Interviewer: An aspartate in a target loop sits ringed by nanobody hydrogen bonds. The target is a cysteine-rich CPCC domain-containing protein from Bacteroidota.

Its sequence is: MDKTNKTKCACCGFLTLDIDVISDICPVCFWQKDFYQEEHIDDSGGPNLVSLREARENFKSFGAIEERFVNLVRPPKKDEIKE

The starting nanobody, numbered sequentially, is: EVQLVESGGGVVQPGGSLRLSCAASGFTISHYFMHWVRQAPGKGPEWVSSISGRSGLTLYADSVKGRFTISRDNSKNTLYLQMNSLRPEDTALYYCARTRNFRLELLLQGIGFDYSSQGTLVTVSS

The predicted pose of the binder on its target:
Amino acid sequence: MDKTNKTKCACCGFLTLDIDVISDICPVCFWQKDFYQEEHIDDSGGPNLVSLREARENFKSFGAIEERFVNLVRPPKKDEIKE
Amino acid sequence: EVQLVESGGGVVQPGGSLRLSCAASGFTISHYFMHWVRQAPGKGPEWVSSISGRSGLTLYADSVKGRFTISRDNSKNTLYLQMNSLRPEDTALYYCARTRNFRLELLLQGIGFDYSSQGTLVTVSS
């Protein structure tokens, strides 16, 4: 199986995360995939120090879930923008 | 029966290069976060670099940015660290490690790893 299906990052919405992994970091916004925080959008108690709601606001403002990660992320690639 | 076996250490002059390898068995490295950590004589562990799961996000400590490159070969289930422009302060025991989650605050302290290799010594001296 050499093809991988991507799924949308809960923070930035780009197709950056592999559907078959439990945990990974989005290379565009630095959101770490976590089922609990994605189901509880105001909770900051997971692998991400900010809640999903805060992460989404931060991404819109300066391009990452927290300012300290702005220089660690990249713009989405063409194949990551697709619906 | 997770195992991480590193190799490639040695003695090199300042400005030289080395490539470390970390062969993994018992798990698929692209499903986890993989890290390089070093410990200089008389000091605590220092996080060097990480690569995330399938996304392949690479991260580096400021002290090695631009000089070191983390990579992996998924077909060989092997993690690499290419070290260029080596300096005497890079002298340390280098080991690879695995985590399920990325917790930068723990990595910066050199803790929180599921499994770690035994380490390979890199000595940079003239």
């Amino acid at each position: 199986m050499d093809k991988t299906n991507k799924t949308k990052c809960a923070c930035c919405g780009f197709l950056t995360l592999d559907i078959d992994v439990i945990s990974d970091i989005c290379p565009v916004c630095f959101w770490q995939k976590d089922f609990y925080q994605e189901e509880h959008i105001d909770d900051s108690g997971g692998p991400n120090l900010v809640s999903l709601r805060e992460a989404r606001e931060n991404f819109k403002s300066f391009g990452a879930i927290e300012e300290r990660f702005v220089n660690l992320v990249r713009p989405p690639k063409k194949d990551e923008i697709k619906e | 029966e997770v195992q991480l076996v590193e190799s490639g250490g040695g003695v090199v002059q300042p400005g030289g290069s080395l490539r470390l390898s970390c062969a993994a068995s018992g798990f698929t490295i692209s499903h986890y976060f993989m890290h390089w950590v070093r410990q200089a004589p008389g000091k605590g562990p220092e996080w060097v670099s990480s690569i995330s799961g399938r996304s392949g996000l690479t991260l580096y400590a400021d002290s090695v940015k631009g000089r070191f490159t983390i990579s992996r070969d998924n077909s060989k289930n092997t993690l690499y660290l290419q070290m260029n422009s080596l300096r005497p302060e890079d002298t340390a025991l280098y080991y690879c490690a695995r985590t399920r989650n990325f917790r930068l605050e723990l990595l910066l302290q050199g803790i929180g790893f599921d499994y770690s290799s035994q380490g390979t010594l890199v000595t940079v001296s003239s």

What surrounds that aspartate?

Designer: It is Asp24, with the target's acidic Asp18 and Asp20 nearby, along with nonpolar Ile25, Pro27 and Phe30. Every structure and binding outcome here is computed, and none is measured.

Interviewer: How does the nanobody swap His31Asn, in CDR1, fare?

Designer: The predicted effect is positive, and this mutant becomes the working design. Histidine only grazes target Val21 and asparagine makes no lasting contact, so the contacts don't explain the gain.

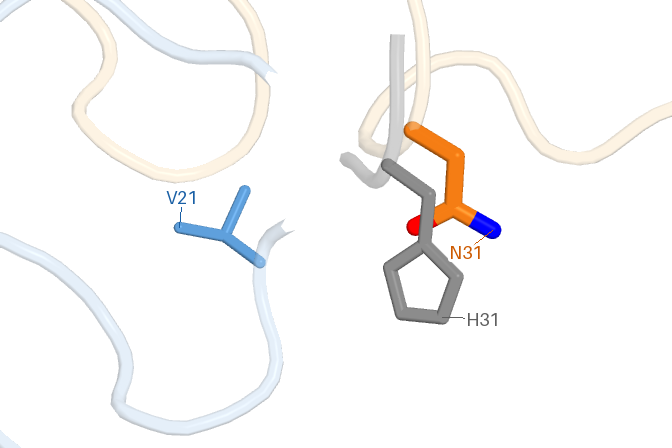
His31Asn near target Val21, with the old side chain gray, the new one orange and target residues blue. These views use one predicted model apiece and draw its polar contacts as dashes; the discussion ignores those that don't recur across predictions.

Interviewer: And nearby Phe33Tyr?

Designer: Neutral in the prediction, so phenylalanine stays. Both rings rest on target Asp24 and Ile25. Tyrosine adds hydrogen bonds to Ser23, Gln32 and the Asp24 backbone, but binder Ser52 loses its bond to Asp24, perhaps offsetting them.

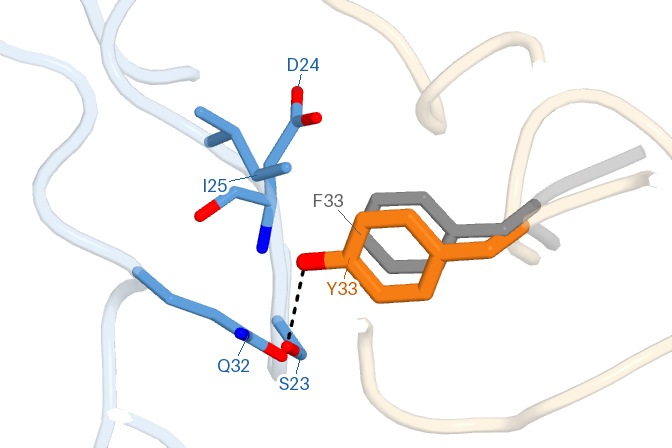
Phe33Tyr with target Ser23, Asp24, Ile25 and Gln32.

Interviewer: What about Leu57Val, in CDR2?

Designer: It has a positive predicted effect and is carried forward. Valine covers the same target residues, Ile25, Pro27 and Phe30, and binder Ser52 now meets Ile25. The shorter side chain may let the loop settle closer.

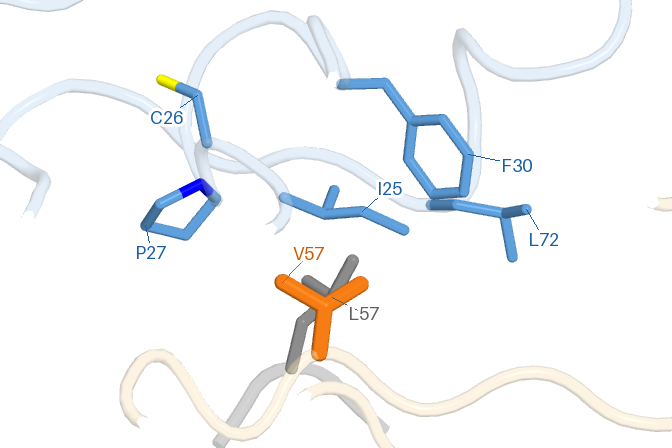
Leu57Val with target Ile25, Pro27 and Phe30.

Interviewer: Arg54Asn, in the same loop?

Designer: The predicted effect is negative. Arginine forms salt bridges with target Asp18 and Asp20. Asparagine hydrogen-bonds to Asp24, but the bridges disappear, as do the bonds from binder Ser52 and Gly53 to Asp24. New backbone bonds to target Ser23 apparently cannot compensate.

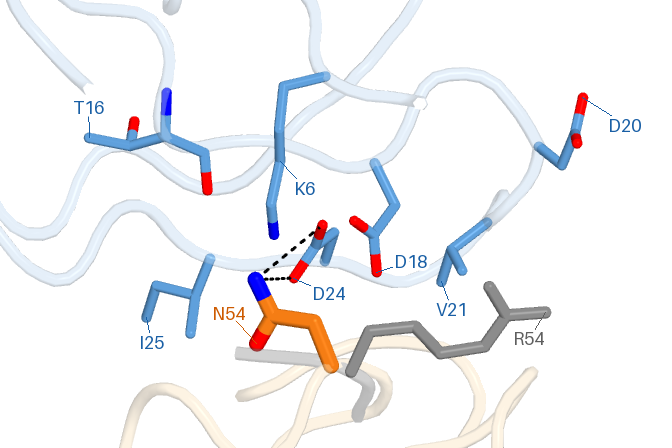
Arg54Asn with target Asp18, Asp20, Val21 and Asp24.

Interviewer: What does Glu105Met do in CDR3?

Designer: It comes out negative in the prediction. Glutamate merely brushes target Leu49, and methionine finds no stable partner, leaving the cause unclear.

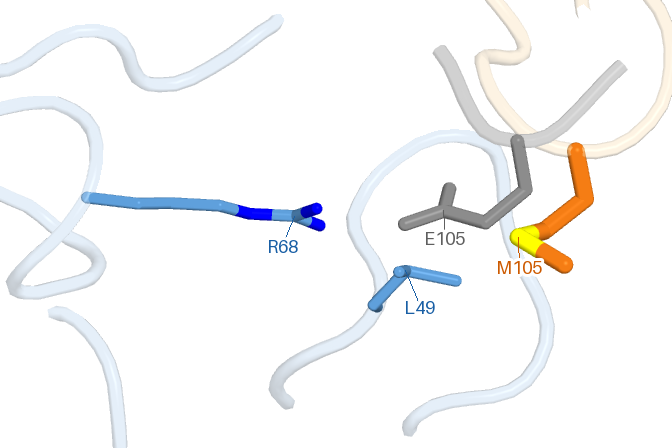
Glu105Met with target Leu49 and Arg68.

Interviewer: And Ser52Ile, in CDR2?

Designer: The predicted effect is strongly negative. Serine hydrogen-bonds to target Asp24 and lies against Ile25, whereas the mutant cannot be placed reliably on the target. A branched, nonpolar side chain probably crowds this polar spot.

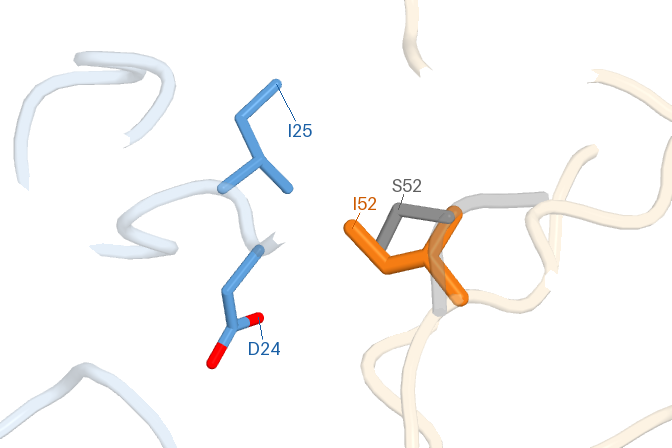
Ser52Ile with target Asp24 and Ile25.

Interviewer: How about Arg100Ser, in CDR3?

Designer: The prediction is essentially unchanged, and arginine stays. Either residue only skims target Ser23, which suggests this side chain contributes little.

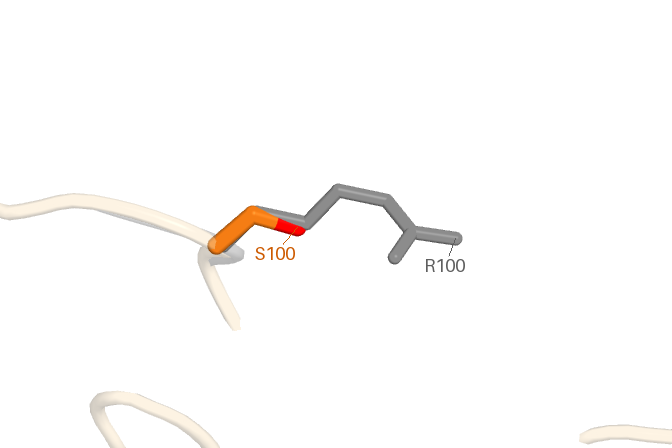
Arg100Ser, with no target residue near enough to draw.

Interviewer: What happens with Ser52Arg?

Designer: A large negative effect is predicted. Serine's contacts with target Asp24 and Ile25 give way to an uncertain binding arrangement. Arginine could in principle pair with aspartate, so, taken with isoleucine, this points to limited room.

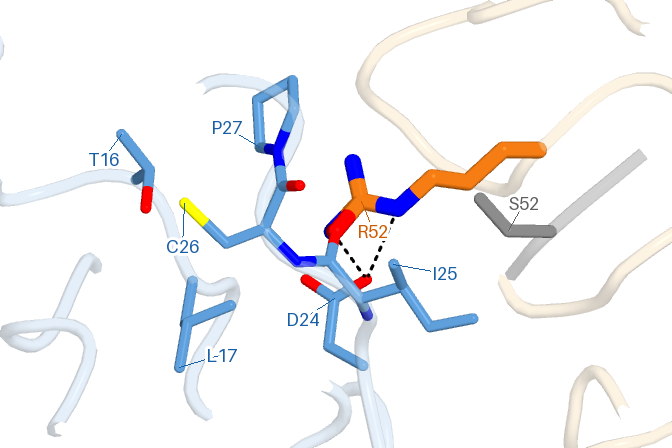
Ser52Arg with target Asp24, Ile25, Cys26 and Pro27.

Interviewer: And Arg103Tyr, in CDR3?

Designer: Its predicted effect is neutral, so it isn't kept. Arginine lies across target Gly46 and Pro47. Tyrosine retains the Pro47 contact, while binder Asn101 gains a hydrogen bond to target Ser23. Either large side chain seems able to reach the proline.

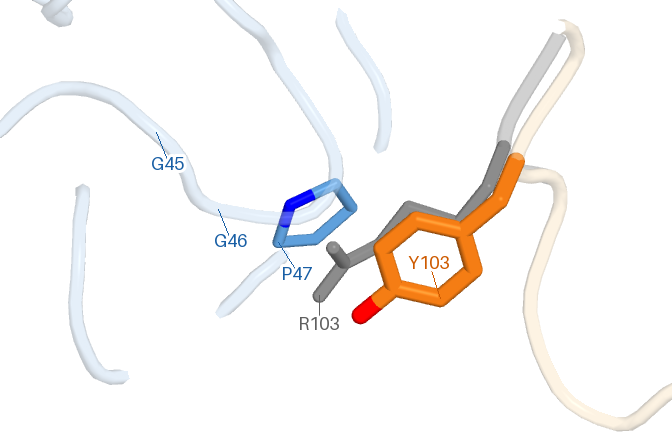
Arg103Tyr with target Gly45, Gly46 and Pro47.

Interviewer: Where does Phe33Ile land?

Designer: About level in the prediction, and phenylalanine remains. Here the ring touches target Ser23, Asp24, Ile25 and Gln32, while isoleucine keeps only Ile25. Since phenylalanine, tyrosine and isoleucine all reach Ile25, that may be the contact that matters.

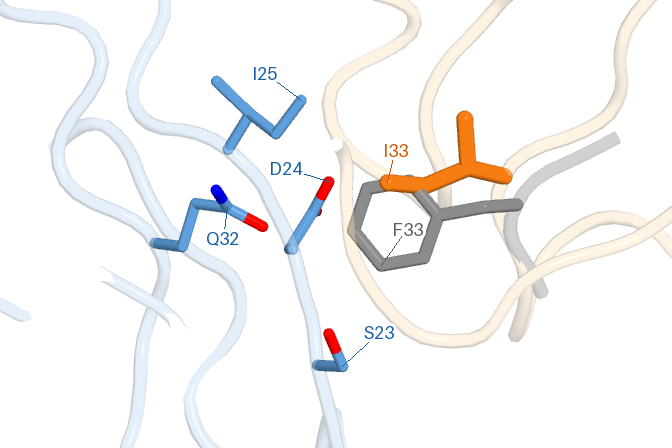
Phe33Ile with target Ser23, Asp24, Ile25 and Gln32.

Interviewer: What about Phe102Thr, in CDR3?

Designer: This mutant has a negative predicted effect. The backbone hydrogen bond to target Gln32 survives, but the ring's packing against Ile25 and Phe30 goes, and binder Leu59 loses target Leu72. Threonine is probably too small and polar to cover this patch.

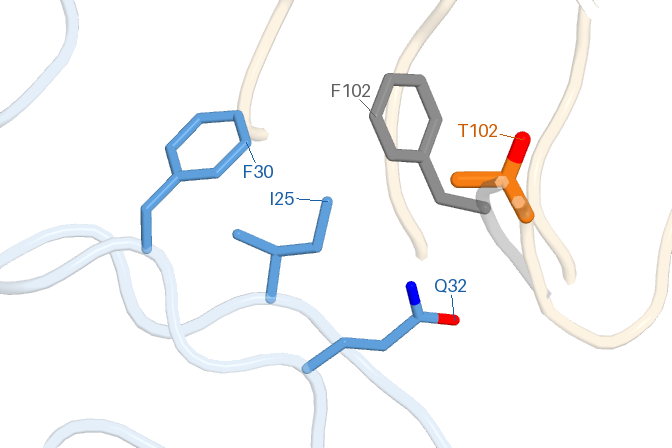
Phe102Thr with target Ile25, Phe30 and Gln32.

Interviewer: And Ser55Arg, in CDR2?

Designer: Strongly negative, by the prediction. Serine hydrogen-bonds to target Asp24 through both backbone and side chain, and also to the Ile25 backbone. With arginine, no dependable complex emerges. Its bulk likely disrupts a close network suited to a small hydroxyl.

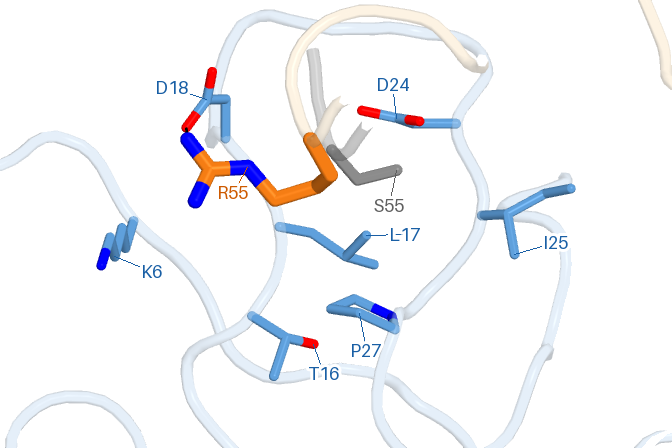
Ser55Arg with target Asp18, Asp24, Ile25 and Pro27.

Interviewer: How does Arg103Asp compare?

Designer: The predicted effect is negative. Aspartate loses arginine's hold on target Gly46 and Pro47. Uncharged tyrosine is tolerated, so shorter reach or added negative charge is a likelier cause than losing the positive charge.

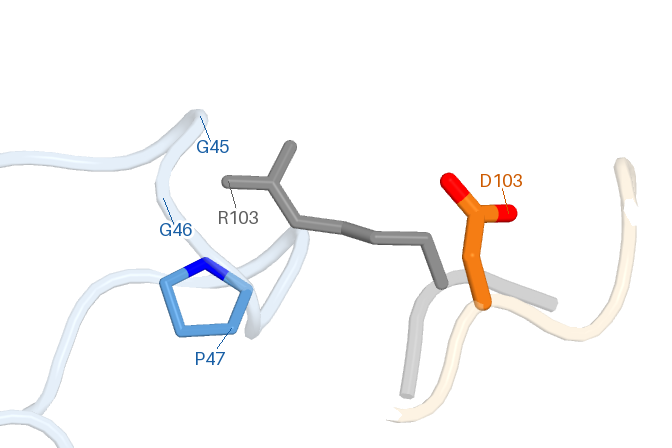
Arg103Asp with target Gly45, Gly46 and Pro47.

Interviewer: And next door, Leu104Pro?

Designer: That swap is negative in the prediction. Leucine sits against Phe69 in a target helix, while proline only just reaches Arg68. Lost nonpolar contact or proline's constraint on the loop could be responsible.

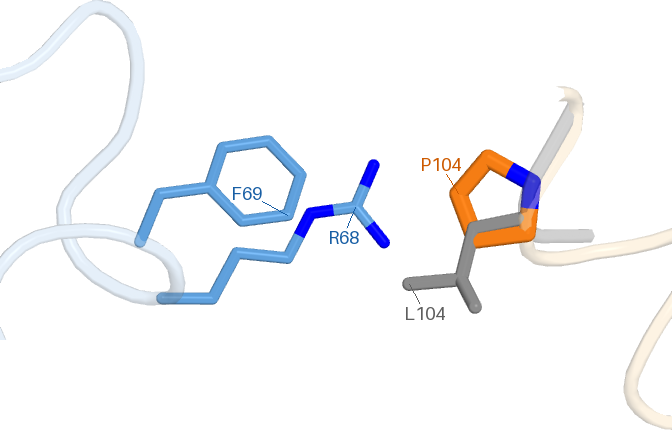
Leu104Pro with target Arg68 and Phe69.

Interviewer: What comes of Ile29Phe, in CDR1?

Designer: The predicted effect is positive, and it joins the working design. Neither residue steadily touches the target. Binder Arg100 gains a backbone hydrogen bond to target Ser23, while binder Ser52 and Gly53 lose their bonds to Asp24, and Ser52 leaves Ile25. The loops may shift, but these contacts don't clearly explain the gain.

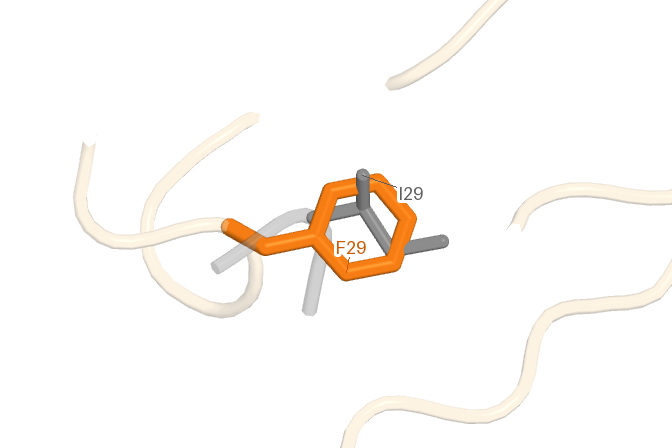
Ile29Phe, with no target residue near enough to draw.

Interviewer: And Leu59Pro, at the edge of CDR2?

Designer: No appreciable effect is predicted, so leucine stays. It touches target Phe30 and Leu72, while proline keeps only Leu72. The Phe30 contact seems dispensable from this position.

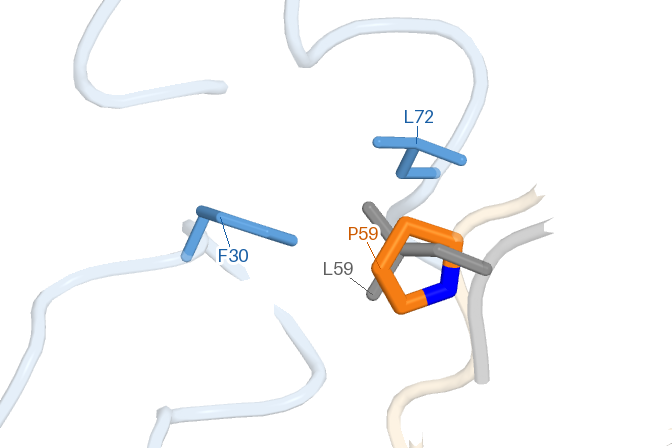
Leu59Pro with target Phe30 and Leu72.

Interviewer: Which design ranks highest overall?

Designer: The one carrying Ile29Phe, His31Asn and Leu57Val. Against the start, their combined predicted effect is strongly positive, though the modelled interface is only moderately confident.

Its sequence is: EVQLVESGGGVVQPGGSLRLSCAASGFTFSNYFMHWVRQAPGKGPEWVSSISGRSGVTLYADSVKGRFTISRDNSKNTLYLQMNSLRPEDTALYYCARTRNFRLELLLQGIGFDYSSQGTLVTVSS

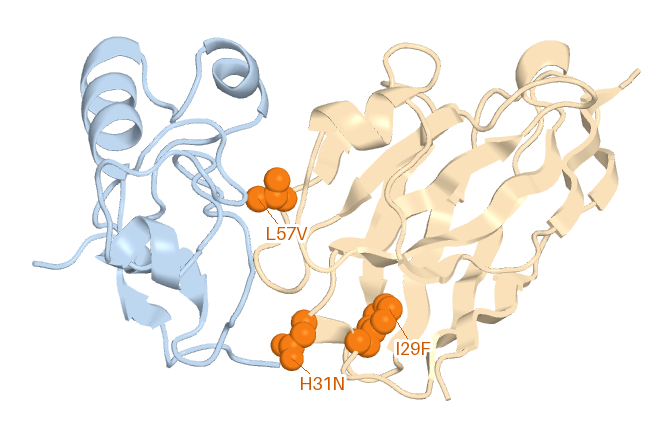
The whole final complex, with the target pale blue, the binder pale orange and side chains that differ from the start as orange spheres.

Interviewer: So what does this target want from a binder?

Designer: At the acidic loop, the predictions favor a long, positive side chain at binder position 54 to reach target Asp18 and Asp20, and a small hydroxyl at 55 for Asp24. They also favor serine at 52, probably for its size, since the best design lacks its hydrogen bond. Binder Asn101 and the Arg100 backbone add bonds to target Ser23.

Over target Ile25 and Phe30, they favor an aromatic ring at binder position 102 and compact valine at 57. Further out, they prefer a large side chain at 103 and leucine over proline at 104. Phe29, Asn31 and Glu105 are favored on the binder without a clear contact to explain why, while positions 33, 59 and 100 tolerate the swaps considered.

The predictions weigh against asparagine at 54, threonine at 102 and aspartate at 103, and most heavily against bulky side chains at 52 or 55, beside the target's Asp24.